# Nanobody variants against a GIY-YIG nuclease family protein

An isoleucine on one of the target's strands offered this nanobody both a hydrophobic side chain to lean on and a backbone open to hydrogen bonding. The target was a GIY-YIG nuclease family protein from the Bacteroidota/Chlorobiota group, possibly a single domain of it.

Target sequence: MDVQYYTYILKSTKDGKYYYGHSKDLTKRLKEHNAGKVRSTKGRRPFVILYSETFTSKSEAYKREIYFKSIEGYNYLRENRII

Starting nanobody (VHH): EVQLVESGGGVVQPGGSLRLSCAASGFTIGDYILYWYRQAAGIERELIASIQLEGLIVYVKSVKGRFTISRDNSENTMYLQMNSLRAEDTGLYYCAKARTRRRGGRTITSASPSYWGQGTLVTVSS

In silico complex, binder last:
Amino acid sequence: MDVQYYTYILKSTKDGKYYYGHSKDLTKRLKEHNAGKVRSTKGRRPFVILYSETFTSKSEAYKREIYFKSIEGYNYLRENRII
Amino acid sequence: EVQLVESGGGVVQPGGSLRLSCAASGFTIGDYILYWYRQAAGIERELIASIQLEGLIVYVKSVKGRFTISRDNSENTMYLQMNSLRAEDTGLYYCAKARTRRRGGRTITSASPSYWGQGTLVTVSS
Repeated sequence: MDVQYYTYILKSTKDGKYYYGHSKDLTKRLKEHNAGKVRSTKGRRPFVILYSETFTSKSEAYKREIYFKSIEGYNYLRENRII
Repeated sequence: EVQLVESGGGVVQPGGSLRLSCAASGFTIGDYILYWYRQAAGIERELIASIQLEGLIVYVKSVKGRFTISRDNSENTMYLQMNSLRAEDTGLYYCAKARTRRRGGRTITSASPSYWGQGTLVTVSS
């Protein structure tokens, strides 16, 4: 049994914009966002998972999140129609 | 071949009900994130409801409380029960599934469907 970490992109059904994060438990994290337990996203609920990617290392999942938040990452996501 | 076929649309009066079906073939419907979209004339397709991982259900505000998404794994079919229908619910309704692939031991999932079916038309008029 391998430990899995997720880099994820959520789409707000309220504003159509995105939220980027990483987590060990993607489903639990989505539930937390949609239950209003995350201050930065509380007013943008509800969310759906737009994208996820698994890693065996937390540091790699974090690096991927940081990449997606960069201008280069945004361009990559747009050109590959992920967003 | 992966296929999703929408059915159950029709003409109803405001306040009426319809139940849409999304029959899946070529994959097991319970293994994927599933979506319902609709498209009114001249407007982009919009997400209206989804079954997320582990059965978590999400609705957009405009349909919450009126529409119910569900699935039946034994029939490999997803449903959308639409109650209290309004004129603004008129449009083509589509179902879709998330795309999942494995690369180098990593699993990548995205919401962008590769294919759209013909949809099923819902018309709400008096």

All structures and binding effects here were computed, not measured in a laboratory. Numbering is sequential along each chain, and every mutation is in the binder.

## Trial 1: E54N

Glu54 in CDR2 rested against Thr27 on a target helix. Taken alone, E54N was predicted to bind far less tightly than the start. Asn54 kept that contact and added a hydrogen bond to Thr27, so the contacts did not explain the drop.

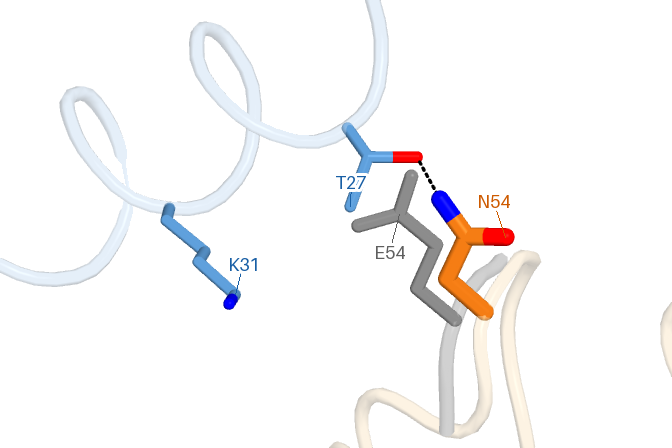
E54N beside target Thr27 and Lys31, with the old side chain gray, the new one orange and target residues blue. Each close-up shows one of several predicted models, with close polar atoms joined by dashes; the text follows the consensus of the predictions, so the two can differ.

## Trial 2: E54W

Tryptophan next replaced the same glutamate beside target Thr27. In this binder, E54W sharply reduced predicted binding. The complex could not be modelled reliably. Bulk may have contributed, although both replacements also removed a possibly useful negative charge.

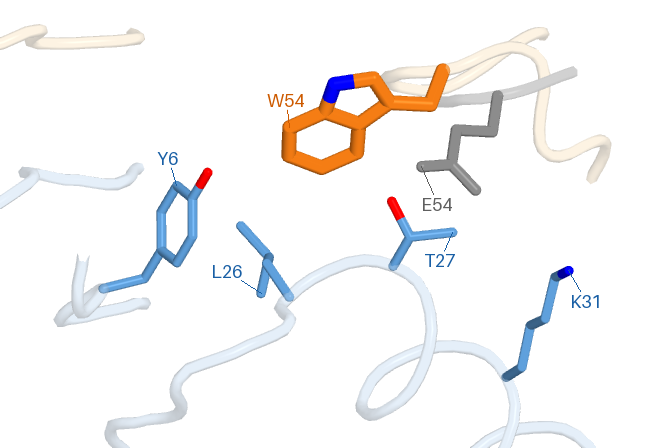
E54W with target Tyr6, Leu26, Thr27 and Lys31.

## Trial 3: R106S

Arg106 in CDR3 formed a salt bridge with target Glu53 and lay against Phe55. For R106S, the computed result was about unchanged, and the starting design stayed. Ser106 only grazed target Thr54, and some contacts elsewhere disappeared. The salt bridge was apparently dispensable.

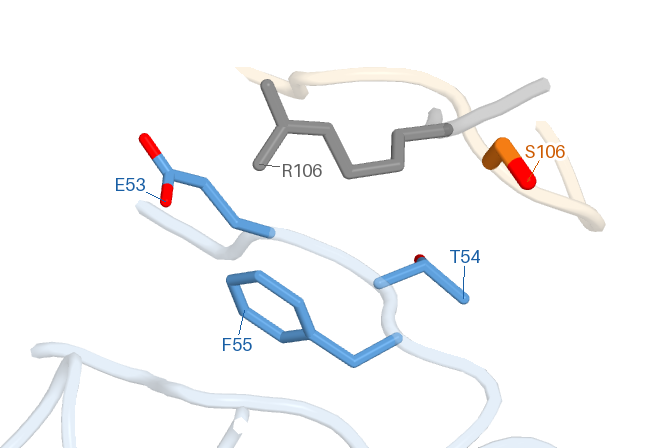
R106S with target Glu53, Thr54 and Phe55.

## Trial 4: Q52L

Gln52 in CDR2 touched target Leu30 and Val48 and hydrogen-bonded to the Ile49 backbone. The Q52L change greatly decreased predicted affinity. No dependable binding arrangement emerged, plausibly because leucine's side chain cannot make that bond.

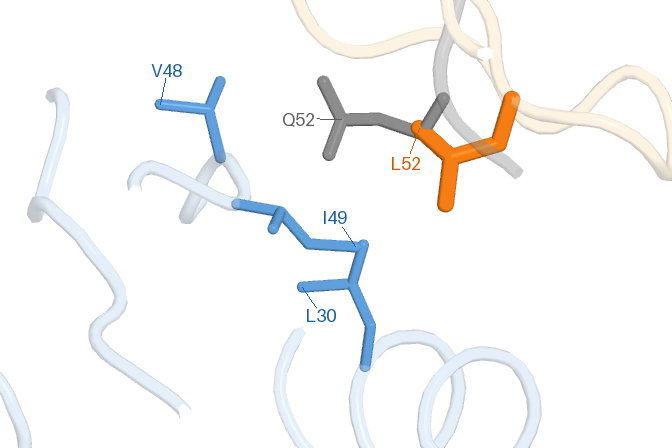
Q52L with target Leu30, Val48 and Ile49.

## Trial 5: Q52D

Q52D put a shorter, acidic residue where glutamine had reached the target's Ile49 backbone. Against the start, the prediction was far worse. The binder's placement was again uncertain. Charged aspartate cannot donate a side-chain hydrogen bond and probably suited the hydrophobic surroundings poorly.

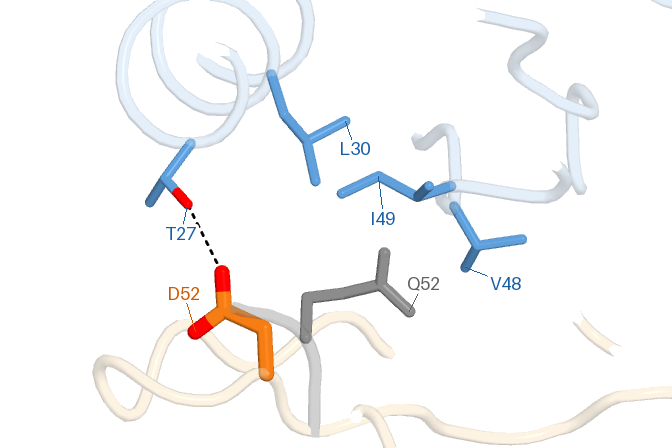
Q52D with target Thr27, Leu30, Val48 and Ile49.

## Trial 6: V58E

Val58 in CDR2 sat against target Pro46 and Val48. On its own, V58E was expected to bind much less tightly than the start. There was no convincing model of the complex, but burying a carboxylate against this nonpolar patch would likely be costly.

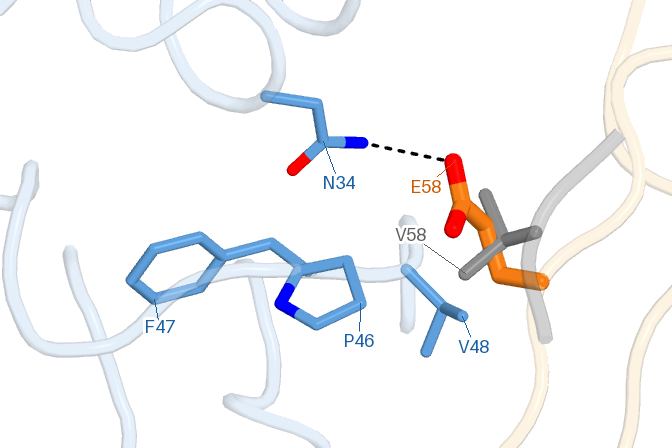
V58E with target Asn34, Pro46, Phe47 and Val48.

## Trial 7: I33H

Ile33 in CDR1 leaned on target Ile49. Here, I33H reduced modelled binding. His33 still reached Ile49, while contacts shifted elsewhere. A polar ring was probably a poorer partner for that aliphatic side chain.

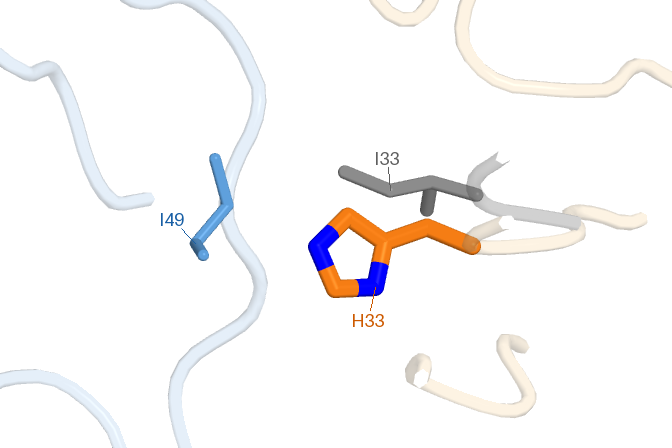
I33H beside target Ile49.

## Trial 8: S110N

Ser110 in CDR3 only brushed target Leu50 and Tyr51. With S110N, predicted binding improved, making this the best design so far. Asn110 settled against Tyr51, suggesting that the longer side chain filled space serine had left open.

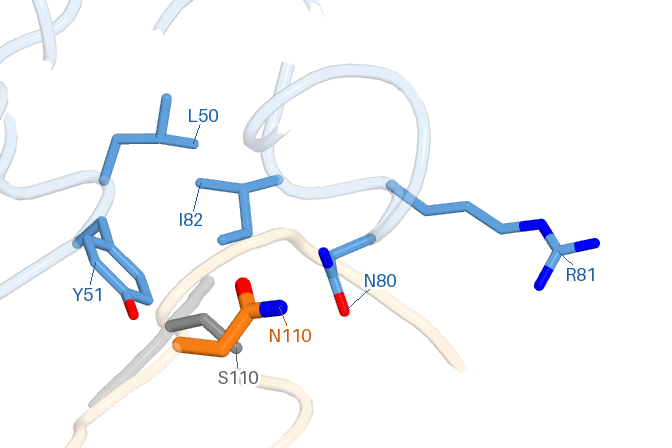
S110N with target Leu50, Tyr51, Asn80, Arg81 and Ile82.

## Trial 9: S50L

Ser50 in CDR2 made marginal contact with target Val48. Within the S110N binder, S50L greatly decreased computed affinity. No trustworthy pose resulted, perhaps because there was too little room for leucine.

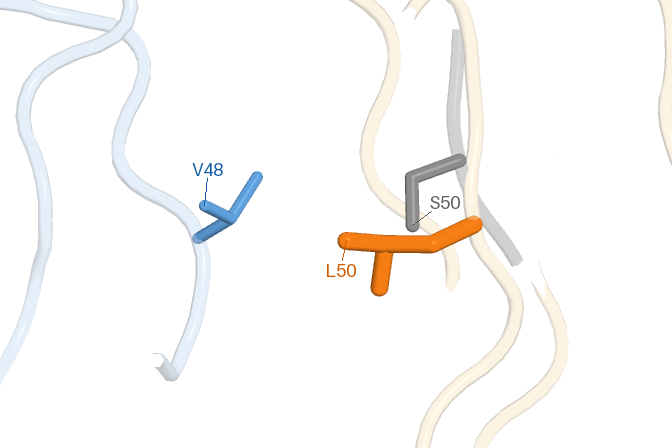
S50L beside target Val48.

## Trial 10: R103V

Arg103 in CDR3 had no lasting contact with the target. Compared with the best design so far, R103V was predicted to be better, and it was carried forward with S110N. Val103 made no consistent contact either, though binder Tyr35 now touched target Val48. Any benefit was presumably indirect, perhaps through loop shape.

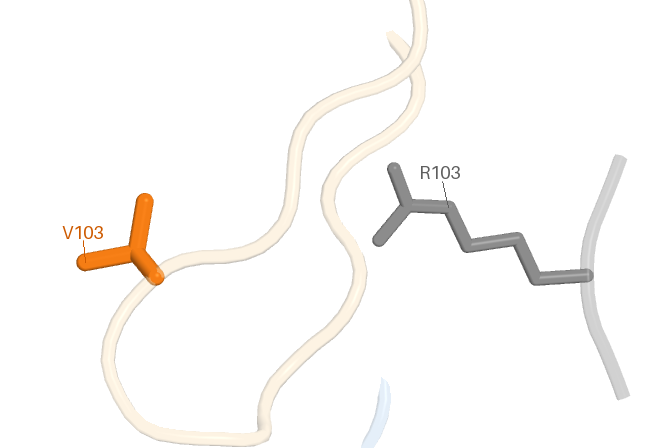
R103V with the old binder laid onto the new pose and no target residue near enough to draw.

## Trial 11: S112G

Ser112 in CDR3 hydrogen-bonded to the backbone of target Ile82. The S112G variant was predicted to bind far less tightly than the S110N/R103V design. Gly112 merely skimmed target Leu50, and binder Tyr35 lost target Val48. The missing hydroxyl was a likely cause.

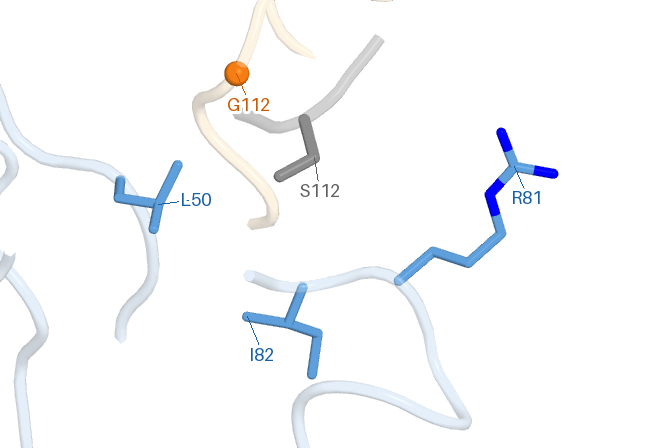
S112G with target Leu50, Arg81 and Ile82.

## Trial 12: Q52M

Methionine, similar in length, replaced the Gln52 that met target Leu30, Val48 and the Ile49 backbone. In this binder, Q52M strongly reduced predicted binding. Met52 touched the same residues but made no hydrogen bond. Leucine, aspartate and methionine all lacked glutamine's amide, pointing to that group as the requirement.

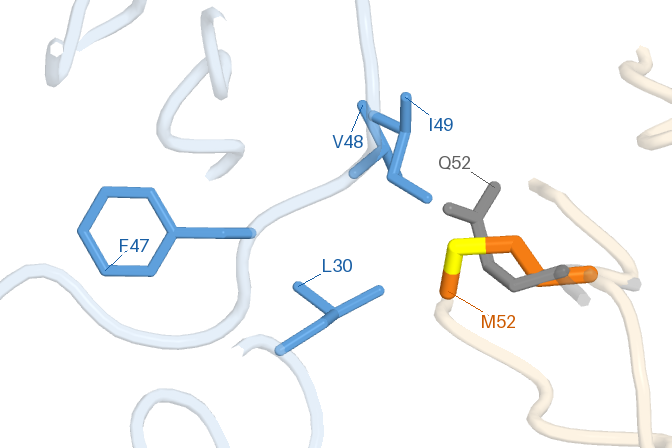
Q52M with target Leu30, Phe47, Val48 and Ile49.

## Trial 13: S112D

S112D swapped the hydroxyl bonded to target Ile82 for a carboxylate. Computed binding was much weaker than for the best design so far. Asp112 lost that bond and scarcely reached target Arg81, forming no salt bridge that might have compensated.

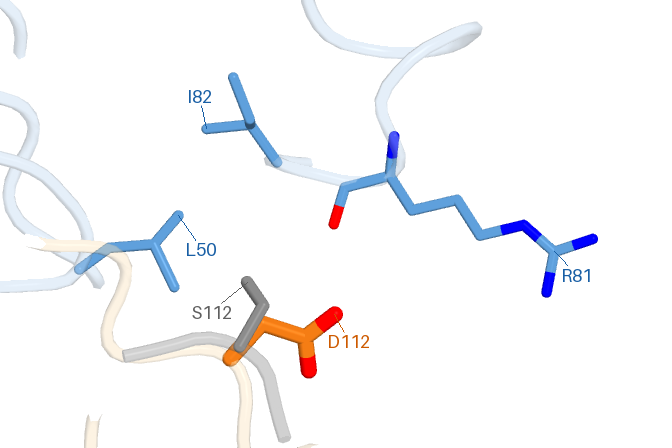
S112D with target Leu50, Arg81 and Ile82.

## Trial 14: S112E

A longer acid then replaced the serine bonded to target Ile82. The S112E change decreased predicted affinity, though less severely. Glu112 also only grazed target Arg81. Every replacement here lost both the backbone bond and binder Tyr35's contact with target Val48, so serine may have helped seat the binder.

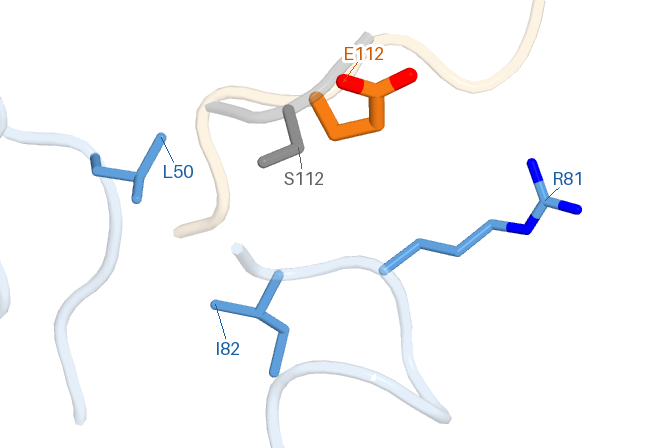
S112E with target Leu50, Arg81 and Ile82.

## Trial 15: T109N

Thr109 in CDR3 paired backbone to backbone with target Ser52. Against the best design so far, T109N came out far worse in the prediction. The bond survived, so the contacts offered no explanation. Threonine's β-branched side chain may have favored the extended shape that strand pairing needs.

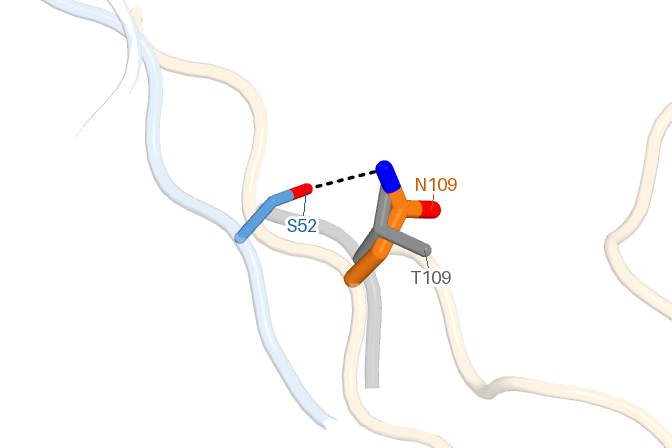
T109N beside target Ser52.

## Trial 16: I108H

Ile108 in CDR3 lay across target Tyr51 and Glu53. By itself, I108H was expected to bind less tightly than the best design so far. His108 kept those neighbors, but binder Ile33 and Tyr35 lost their hold on target Ile49. The polar ring may have shifted how the binder sat.

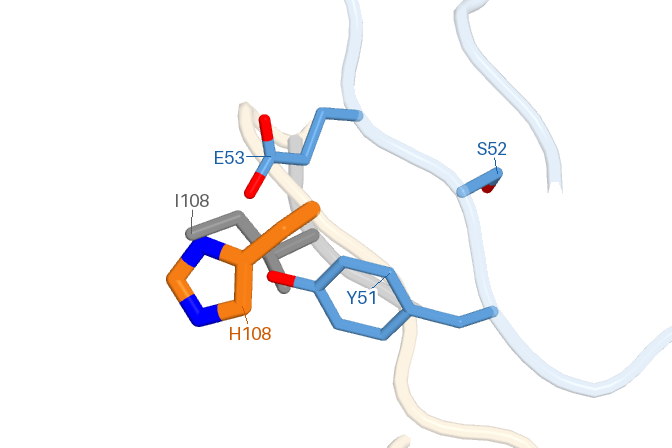
I108H with target Tyr51, Ser52 and Glu53.

## Trial 17: T107M

Thr107 in CDR3 used its backbone to hydrogen-bond with target Thr54. T107M left modelled binding about the same and was not kept. Met107 preserved that bonding, suggesting the side chain mattered little.

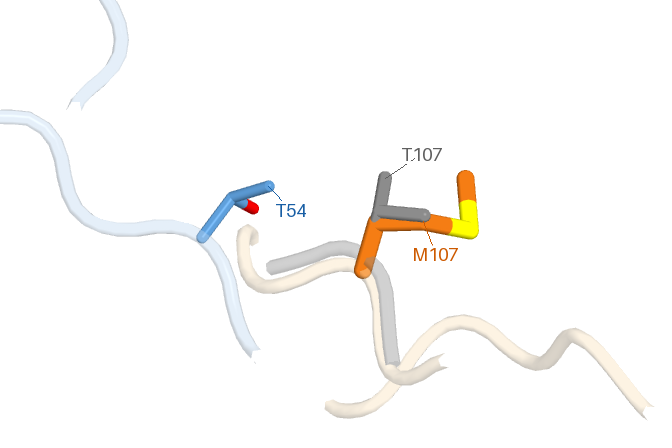
T107M beside target Thr54.

## Trial 18: L56Y

Leu56 in CDR2 rested on the target's helical Leu30 and Lys31. With L56Y, predicted binding improved over the best design so far, and the mutation was kept. Tyr56 held those contacts and added a hydrogen bond to target Asn34. Its ring probably stood in for leucine while its hydroxyl reached farther along the helix.

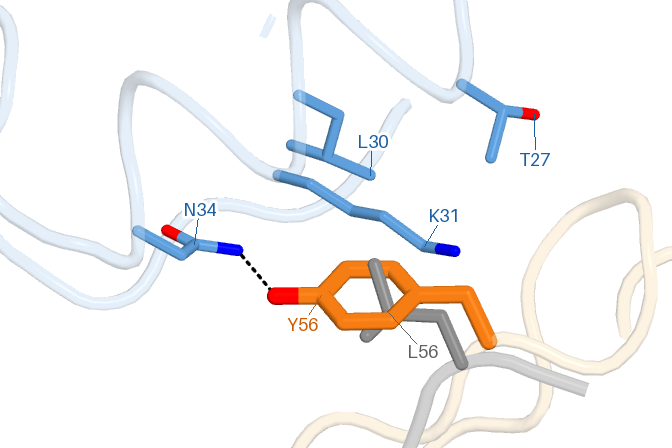
L56Y with target Thr27, Leu30, Lys31 and Asn34.

## What this target wants from a binder

The best design overall was L56Y/R103V/S110N, predicted to bind far better than the start, with a confidently modelled interface.

Final sequence: EVQLVESGGGVVQPGGSLRLSCAASGFTIGDYILYWYRQAAGIERELIASIQLEGYIVYVKSVKGRFTISRDNSENTMYLQMNSLRAEDTGLYYCAKARTRRVGGRTITNASPSYWGQGTLVTVSS

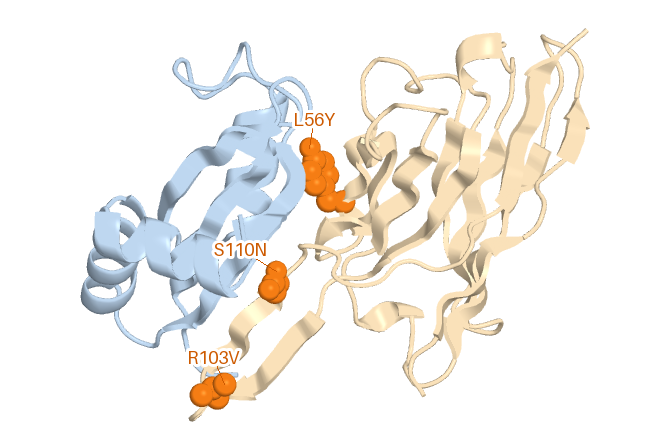
The final complex, with the target pale blue, the binder pale orange and the L56Y/R103V/S110N side chains as orange spheres.

The predictions favored a CDR3 running along the target strand from Leu50 to Thr54, held by backbone bonds from binder positions 107, 109 and 111. Within that loop, they preferred hydrophobic Ile108, β-branched Thr109, Asn110 against target Tyr51, and the Ser112 hydroxyl on the target's Ile82 backbone. Binder positions 106 and 107 each tolerated the one substitution tried, and valine beat arginine at 103 without steady target contact.

Around target Val48 and Ile49, the predictions favored aliphatic residues at binder positions 33 and 58, a small serine at 50 and glutamine's amide at 52. Against the target helix, they preferred binder Glu54 and Tyr56.

The changes to avoid, on these predictions, were acids at binder positions 52, 58 and 112, histidine at 33 or 108, extra bulk at 50, asparagine at 109, asparagine or tryptophan at 54, and losing the hydrogen bonds of Gln52 or Ser112.